The target is an aldehyde-activating protein from Pseudomonadota.

Target sequence: MIHSVAIYCHCSRCRKATATAFATNAPVASSDFVIIEGESALKAFISSPGIHRLFCSNCGSPIISRRDAMPDVVRLRLGTLDTPLPAPPTAHYFVASKAEWYEIHDDLPQFA

Starting binder sequence: GEKEAEKAARKLLNLMVETIEKARKKSGKPSTNTIKALKNITFRIKNTRSTRELLKFQLRVIIFDLKEHSDPPSPERKLEIKAFERLLEELSQ

Here is the predicted structure of the unmutated complex.
């Protein structure tokens, strides 16, 4: 079970990168993380200066992202993981950019 | 205002503690997780950090994200950042 806390990100970059109302991700320390199979299938797309989005070259699915300004953090994209995760996201970030057609119905903390 | 930002940040901290402690009880001791992403991609993730270390890591990431996405900056965002910085300081004592 991963010892990480996931979030919903409503920022416009995440919405466009995933083509849905929000992204989900969980941060992990880079020193705790290693790809042990399939690294050669990952390709990097630089979506903005210093922001690397790694995706599967076979299907296009987003897998992880990294930021040059925070190289000690890897951000896992939850939607492409086949291994069950232990807990749902605990917060909504960047709700000022939330898709106007989506409504939040939970009582989780929200941050603008 | 300031009180609302502090309340929301404290609520998130409490949820993070609950999530981490639940995961730690299920693991029992230092462990390594194997995570499948699609058929052909596998990660290995170590679970060796204490709850306090994980909370500080999470808060640092939150603070970084709020500061990077301050375009354009707003009064709410500044108050949220301050609230999380106070929590990080509290955990560092």
């Amino acid at each position: 079970m991963i010892h990480s806390v996931a979030i919903y990100c409503h920022c416009s970059r995440c919405r466009k990168a995933t083509a849905t109302a929000f992204a989900t991700n969980a941060p992990v320390a880079s020193s705790d993380f290693v790809i042990i199979e399939g690294e050669s299938a990952l390709k990097a797309f630089i979506s903005s200066p210093g922001i690397h989005r790694l995706f599967c070259s076979n299907c296009g699915s987003p897998i992880i992202s990294r930021r040059d300004a925070m190289p000690d953090v890897v951000r896992l994209r939850l939607g492409t993981l086949d291994t069950p995760l232990p807990a749902p996201p605990t917060a909504h970030y960047f709700v000022a950019s939330k898709a106007e057609w989506y409504e939040i119905h939970d009582d989780l903390p929200q941050f603008a | 205002g300031e009180k609302e930002a502090e309340k929301a940040a404290r609520k998130l901290l409490n949820l993070m503690v609950e999530t981490i402690e639940k995961a730690r009880k299920k693991s029992g001791k230092p462990s390594t997780n194997t995570i499948k992403a699609l058929k052909n991609i596998t990660f290995r993730i170590k679970n060796t950090r204490s709850t306090r270390e994980l909370l500080k890591f999470q808060l640092r990431v939150i603070i970084f994200d709020l500061k990077e996405h301050s375009d354009p900056p707003s009064p709410e965002r500044k108050l949220e950042i301050k609230a999380f910085e106070r929590l990080l300081e509290e955990l560092s004592q």

All the structures and binding changes described here are predictions from a computational model, and none has been observed experimentally.

The predicted effect of mutating binder Arg44 to Ile is highly unfavorable for binding. Arg44, in the binder's second strand, makes backbone hydrogen bonds with target Val34 and lies against target Ile36. With Ile there, the model cannot place the binder reliably. Ile normally suits a strand, so the old contacts do not explain so large a loss, and the starting design remains the current lead.

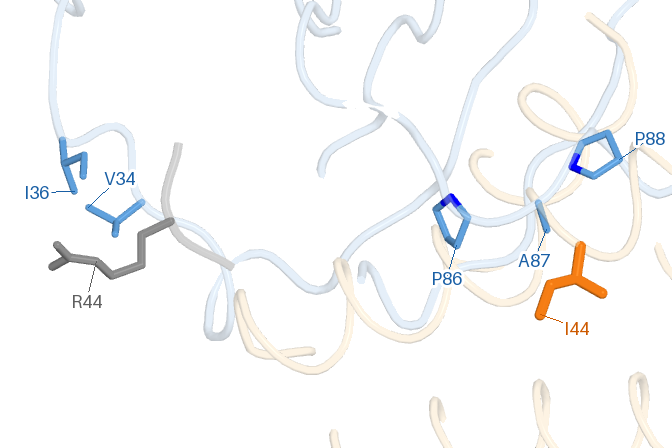
Arg44 to Ile, laid onto the earlier pose near target Val34 and Ile36, with the old side chain gray, the new one orange and target residues blue. Here and below, any dashes link polar atoms that lie close in one sampled model; the discussion ignores those that don't recur across predictions.

A variant combining Arg44 to Lys with Glu80 to Lys is predicted to be looser than the current lead. Lys44 preserves the interactions with target Val34 and Ile36. In the third helix, Lys80 still touches target Phe111 but gives up Glu80's contact and hydrogen bond with target Ala112. The cost cannot be assigned to either mutation, and neither is kept.

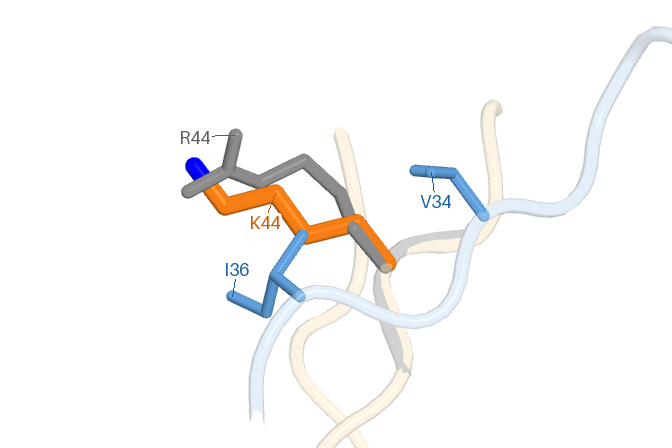
Arg44 to Lys, with target Val34 and Ile36.

Against the current lead, Val61 to Met is predicted to make a poorer binder. Val61, in the second helix, nestles among target Pro27, Met70 and Val73. Met keeps Pro27 but trades the other two for target Arg75, and the binder's first helix loses contacts with target Val5. This nonpolar patch seems to prefer a compact, branched side chain to a long, flexible one.

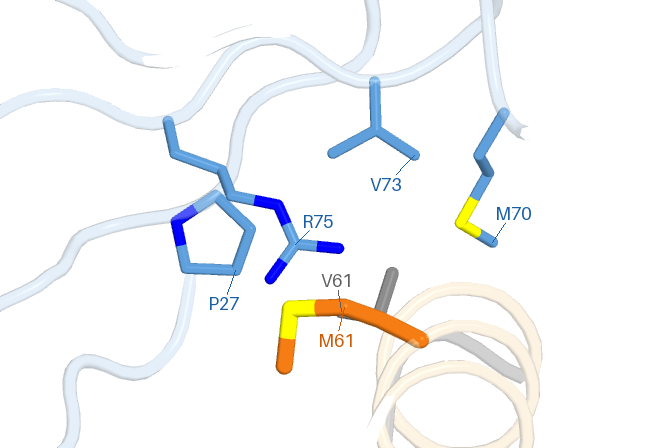
Val61 to Met, with target Pro27, Met70, Val73 and Arg75.

The Phe43 to Val variant is predicted to bind less strongly. From the second strand, Phe43 reaches into a hydrophobic cluster formed by target Phe33, Ile35, Ile63, Ile64 and Leu76. Val reaches only Phe33, so the likely trouble is that it leaves too much of the ring's space empty. Phe43 stays.

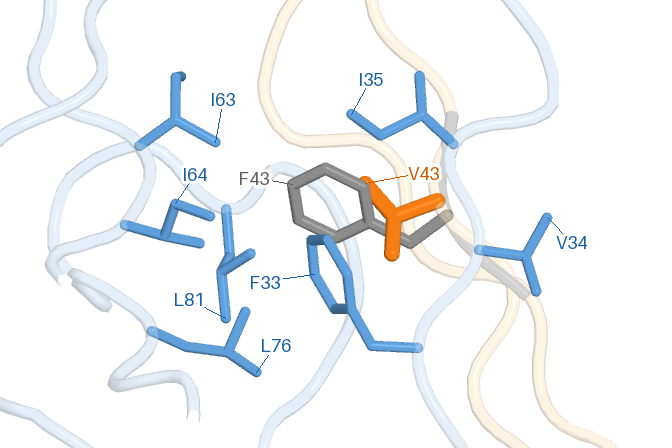
Phe43 to Val, with target Phe33, Ile35, Ile63, Ile64 and Leu76.

The prediction places Arg44 to Pro, together with Phe64 to Leu, far below the current lead. Pro44 touches target Val34 and Ile36, but the backbone hydrogen bonding to Val34 is gone, as one would expect of a residue with no amide hydrogen. In the second helix, Leu64 retains target Met70 and loses Ala69. I suspect the disrupted strand pairing, although this variant does not separate the two mutations.

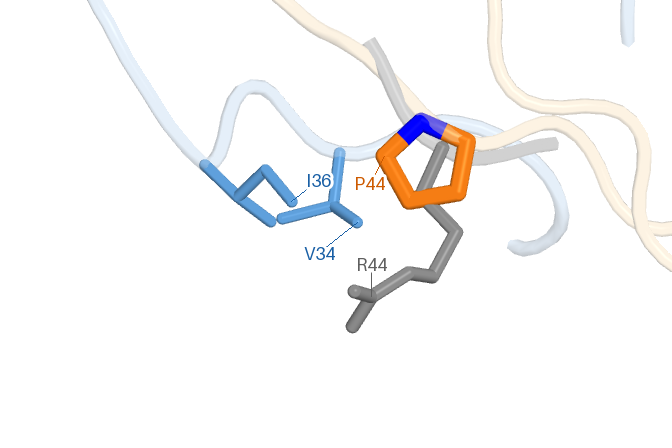
Arg44 to Pro, with target Val34 and Ile36.

What Leu38 to Gly is expected to do to binding is strengthen it. Leu38, in the loop between the binder's strands, rests against target Cys56, Ser61 and Ile63, while its backbone bonds to target Thr80 and Asp82. Gly keeps only the Thr80 bond, but its neighbors gain: binder Ala37 now meets target Leu81, and binder Lys39 meets target Asn58 and Cys59. Removing the side chain may let the turn settle more comfortably against the target. This variant becomes the current lead.

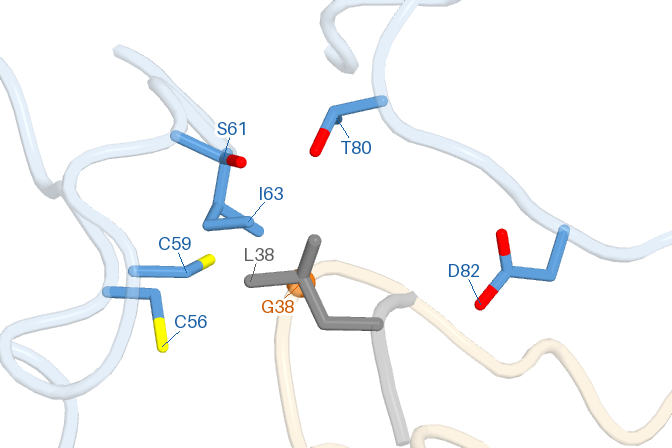
Leu38 to Gly, with target Cys56, Cys59, Ser61, Ile63, Thr80 and Asp82.

Gln58 to Pro with Glu68 to Arg has a computed effect that is about neutral. Both sit in the second helix. Pro58 stays against target Val5 but loses Gln's hydrogen bonds to target Ser4 and Val5. Arg68 gives up a salt bridge with target Arg67 and comes near the like charge of target Arg13, while picking up a hydrogen bond to target Ser48 and contact with Ile51. Gains and losses may cancel, and the current lead stands.

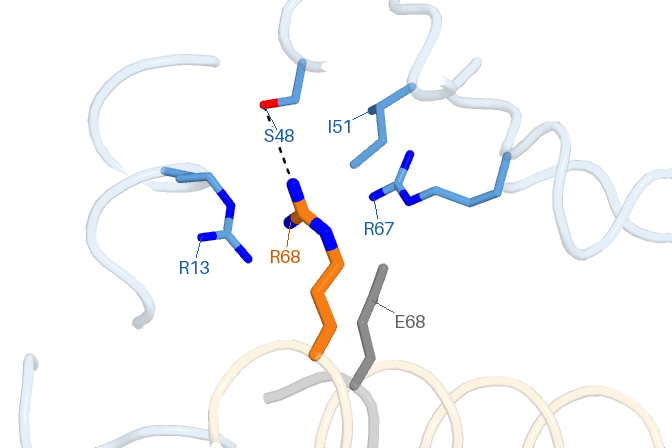
Glu68 to Arg, with target Arg13, Ser48, Ile51 and Arg67.

As modelled, Asn47 to Glu is probably indistinguishable from the current lead. Asn47, at the end of the second strand, hydrogen-bonds to the backbone of target Met1 and His3. Glu keeps the His3 bond and exchanges the Met1 bond for contact with target Ile2. Either polar side chain appears to serve beside the start of the target chain, and Asn47 remains.

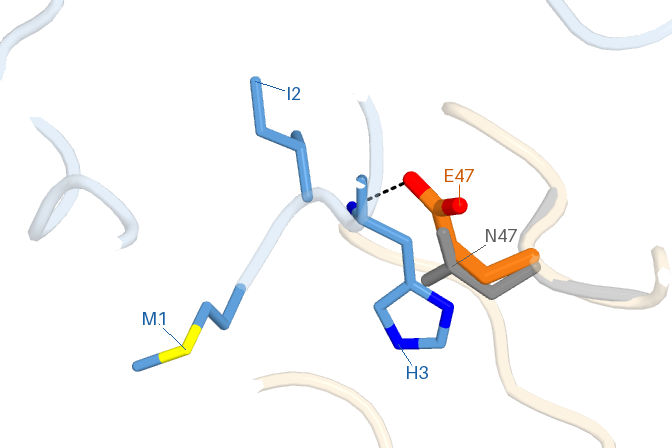
Asn47 to Glu, with target Met1, Ile2 and His3.

Leu15 to Val combined with Gly38 to Ala is predicted to leave a weaker binder than the current lead. Val15, in the first helix, touches target Thr90 and Pro109 just as Leu does. Ala38 keeps the backbone bond to target Thr80 and adds contact with Cys56, but the far end of the first helix loses contacts with target Met1 and His3. The result fits a preference for Gly in the turn, though Val's poorer helix propensity could also be responsible. Neither mutation is kept.

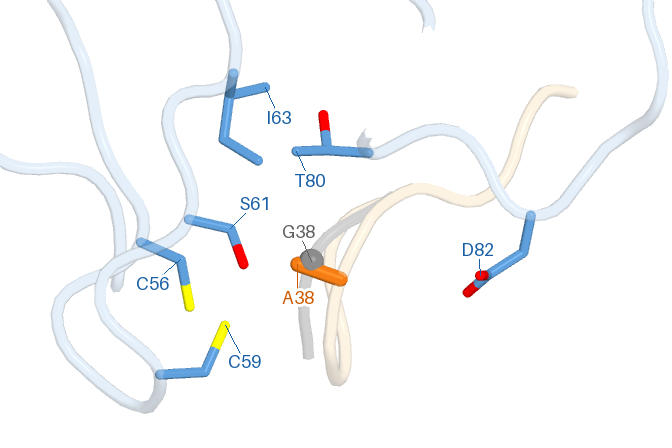
Gly38 to Ala, with target Cys56, Ser61, Ile63 and Thr80.

The Val61 to Ile variant is expected to bind about as strongly as the current lead. Unlike Met, Ile preserves the contacts with target Pro27, Met70 and Val73. The patch seems to accept an extra carbon on a side chain branched like Val, but with no clear gain, Val61 stays.

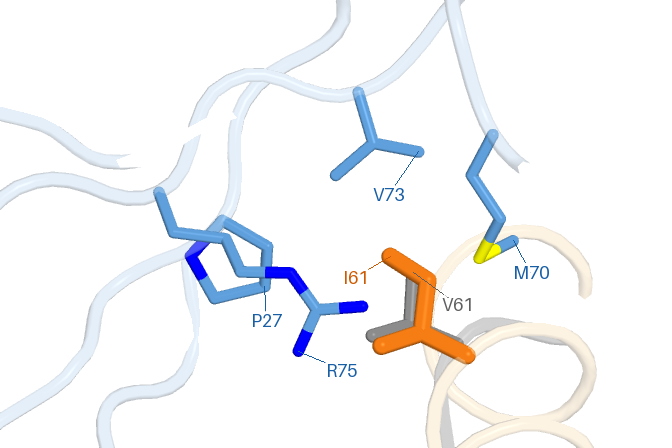
Val61 to Ile, with target Pro27, Met70, Val73 and Arg75.

Phe43 to His paired with Glu68 to Phe comes out level with the current lead in the prediction. His43 holds on to target Phe33 and Ile35 but falls short of Ile63, Leu76 and Leu81. Phe68 loses the salt bridge and only grazes target Arg67. A flat ring may fill the space at position 43 better than Val does, although the second mutation clouds the comparison. The pair is not carried forward.

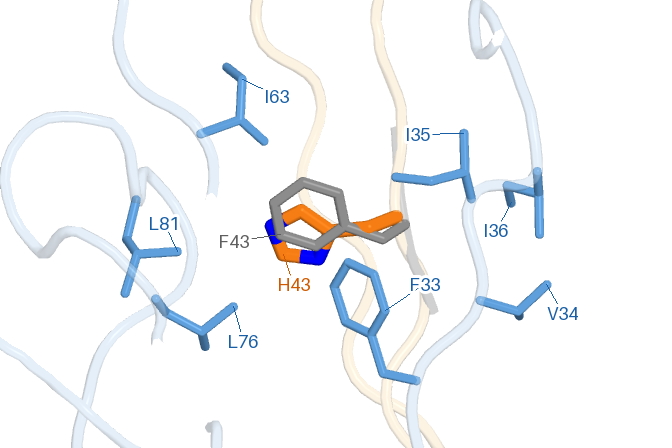
Phe43 to His, with target Phe33, Ile35, Ile63, Leu76 and Leu81.

Together, Leu12 to Gln and Asn33 to Ser are expected to strengthen binding. Leu12, in the first helix, lies against target Thr90, Ala91, Tyr93 and Phe111. Gln keeps all of these and adds hydrogen bonds to Thr90 and Tyr93, which suits a surface where polar groups sit among nonpolar ones. Ser33, in the first strand, touches target Met1 and bonds to its backbone just as Asn does. The new hydrogen bonds are a plausible source of the gain, but neither mutation is tested alone. Both enter the current lead.

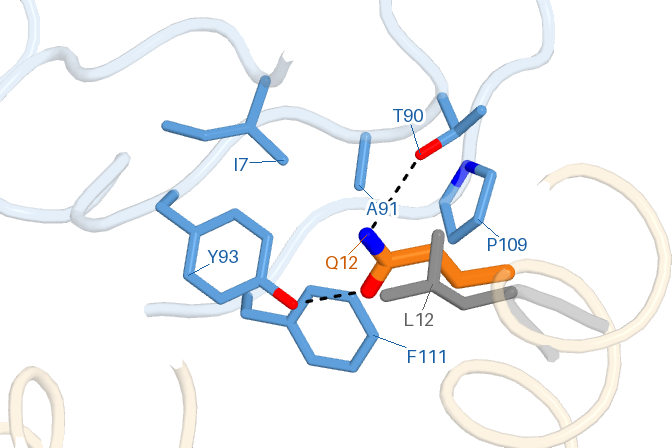
Leu12 to Gln, with target Thr90, Ala91, Tyr93 and Phe111.

The modelled effect of Glu80 to Ala is essentially neutral. Glu80 touches target Phe111 and Ala112 and hydrogen-bonds to the Ala112 backbone, whereas Ala only brushes Phe111. Binder Arg77 now bonds to that backbone, which may compensate. Glu80 is retained, though it looks dispensable, and its lost bond alone seems unlikely to explain the earlier double Lys result.

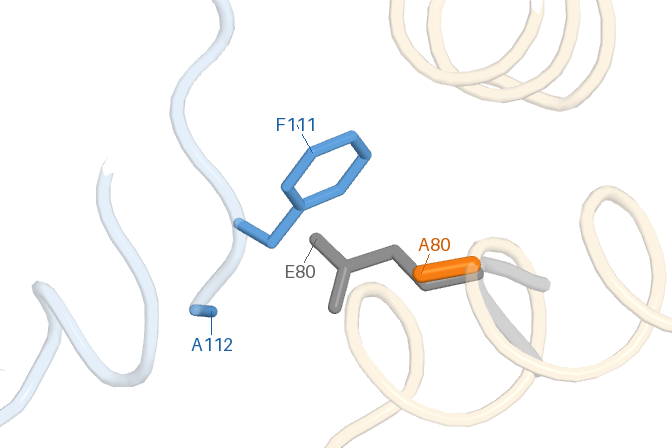
Glu80 to Ala, with target Phe111 and Ala112.

Arg44 to Met with Phe64 to Trp is predicted to be neither tighter nor looser than the current lead. Met44 maintains the backbone pairing with target Val34 and the contact with Ile36, suggesting that a positive charge is not essential here. Trp64 adds target Arg67 to the Ala69 and Met70 contacts of Phe. The larger ring brings no evident benefit in this pairing, and the current lead is unchanged.

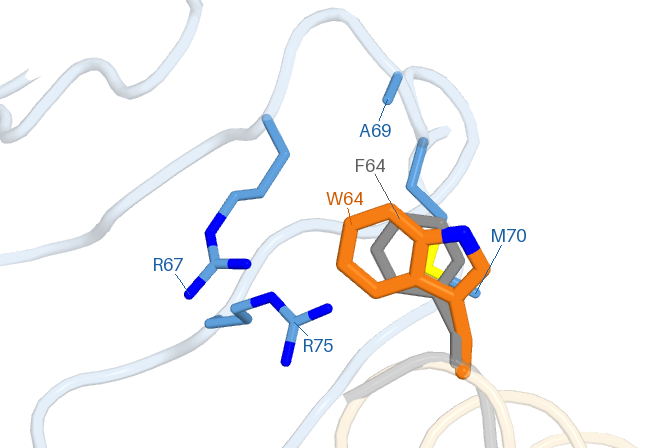
Phe64 to Trp, with target Arg67, Ala69 and Met70.

Ser33 to Glu is predicted to leave the binder about as good as the current lead. Glu keeps the contact and hydrogen bond with target Met1 and also reaches Ile2. Asn, Ser and Glu all make that bond, so the ability to form it may matter more than size or charge. Ser33 stays.

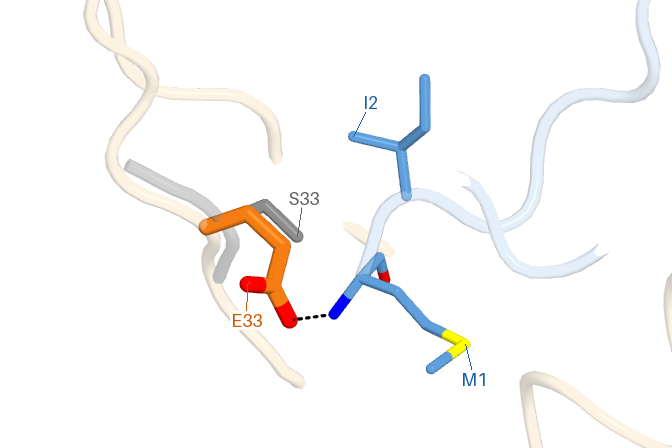
Ser33 to Glu, with target Met1 and Ile2.

The Asp71 to Thr variant is computed to bind about as well as the current lead. Asp71, in the loop after the second helix, hydrogen-bonds to target Ser12 and Ser97, while Thr makes no persistent contact. Neighboring binder Ser70 also loses its bond to target Arg13. These bonds may be worth little because water can readily replace them. The mutation is not adopted.

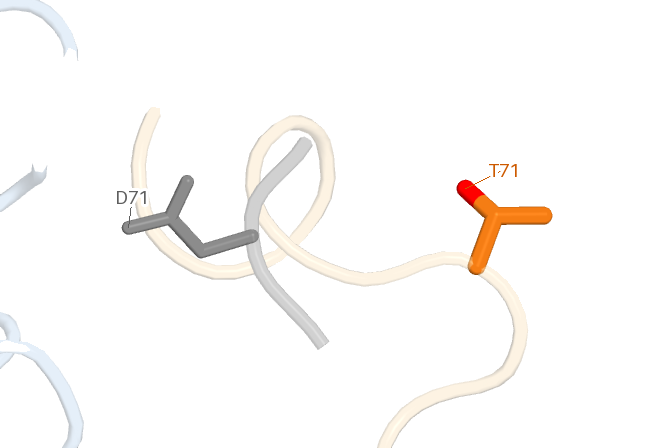
Asp71 to Thr, with the old binder laid onto the new pose and no target residue close enough to draw.

The model puts Gln58 to Thr on a par with the current lead. Here Gln58 lies along target Ser4, Val5 and Pro27 and bonds to the Val5 backbone, whereas the shorter Thr makes only glancing contact with Val5. As the Pro variant also suggests, these interactions seem to contribute little overall. Gln58 remains.

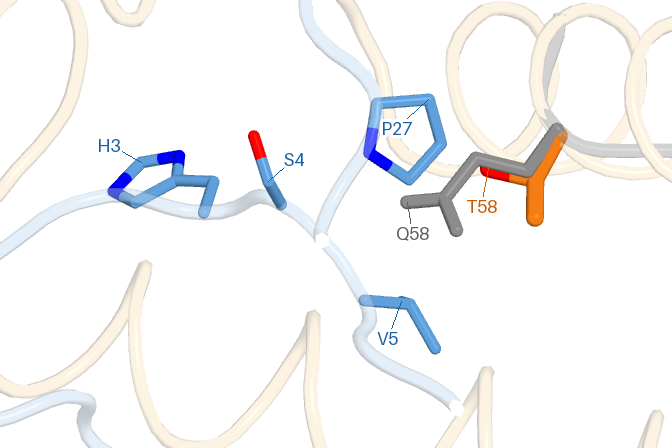
Gln58 to Thr, with target Ser4, Val5 and Pro27.

Asp71 to Tyr is expected to leave binding much as it is. Like Thr, Tyr gives up the hydrogen bonds to target Ser12 and Ser97 and finds no stable partner. With small and large replacements faring alike, this loop position appears peripheral, and Asp71 is kept.

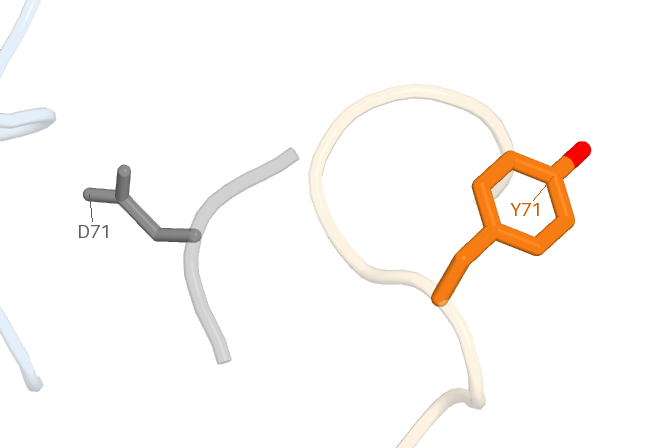
Asp71 to Tyr, with the old binder laid onto the new pose and no target residue near enough to show.

The best design overall carries Leu38 to Gly, Leu12 to Gln and Asn33 to Ser. It is predicted to bind better than the starting design, and its interface is modelled with confidence.

Final binder sequence: GEKEAEKAARKQLNLMVETIEKARKKSGKPSTSTIKAGKNITFRIKNTRSTRELLKFQLRVIIFDLKEHSDPPSPERKLEIKAFERLLEELSQ

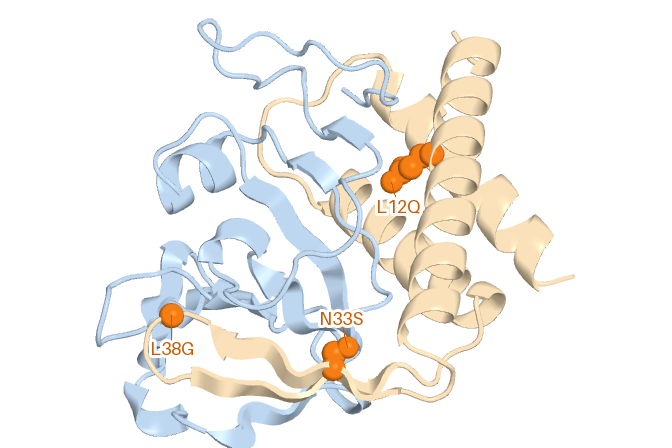
The whole final complex, with the target pale blue, the binder pale orange and the side chains that differ from the start as orange spheres.

For this target, the predictions favor a binder whose second strand pairs with the target backbone, through binder Thr42, Arg44 and Lys46 against target Asp32, Val34, Ile36 and Glu37. Position 43 suits a ring directed toward target Phe33. Position 44 does well with Arg and accepts Met alongside Trp64, although the Lys variant warns that a long side chain is no guarantee. The preceding turn does best with Gly38.

On the helices, the predictions favor Val or Ile at binder position 61, against target Pro27, Met70 and Val73. They also favor Gln12, tested together with Ser33, which offers both contact and hydrogen bonds to target Thr90 and Tyr93. Binder Phe57 against target Pro27 to Ala29, and the salt bridge from binder Asp65 to target Arg75, are present in both starting and final designs but untested.

Binder positions 33, 47, 58, 68, 71 and 80 look tolerant, though none is shown to offer a gain by itself. The predictions argue most strongly against Ile or Pro at position 44, the latter seen only with Leu64, and also against Val at 43, Met at 61 and, less certainly, restoring a side chain at 38.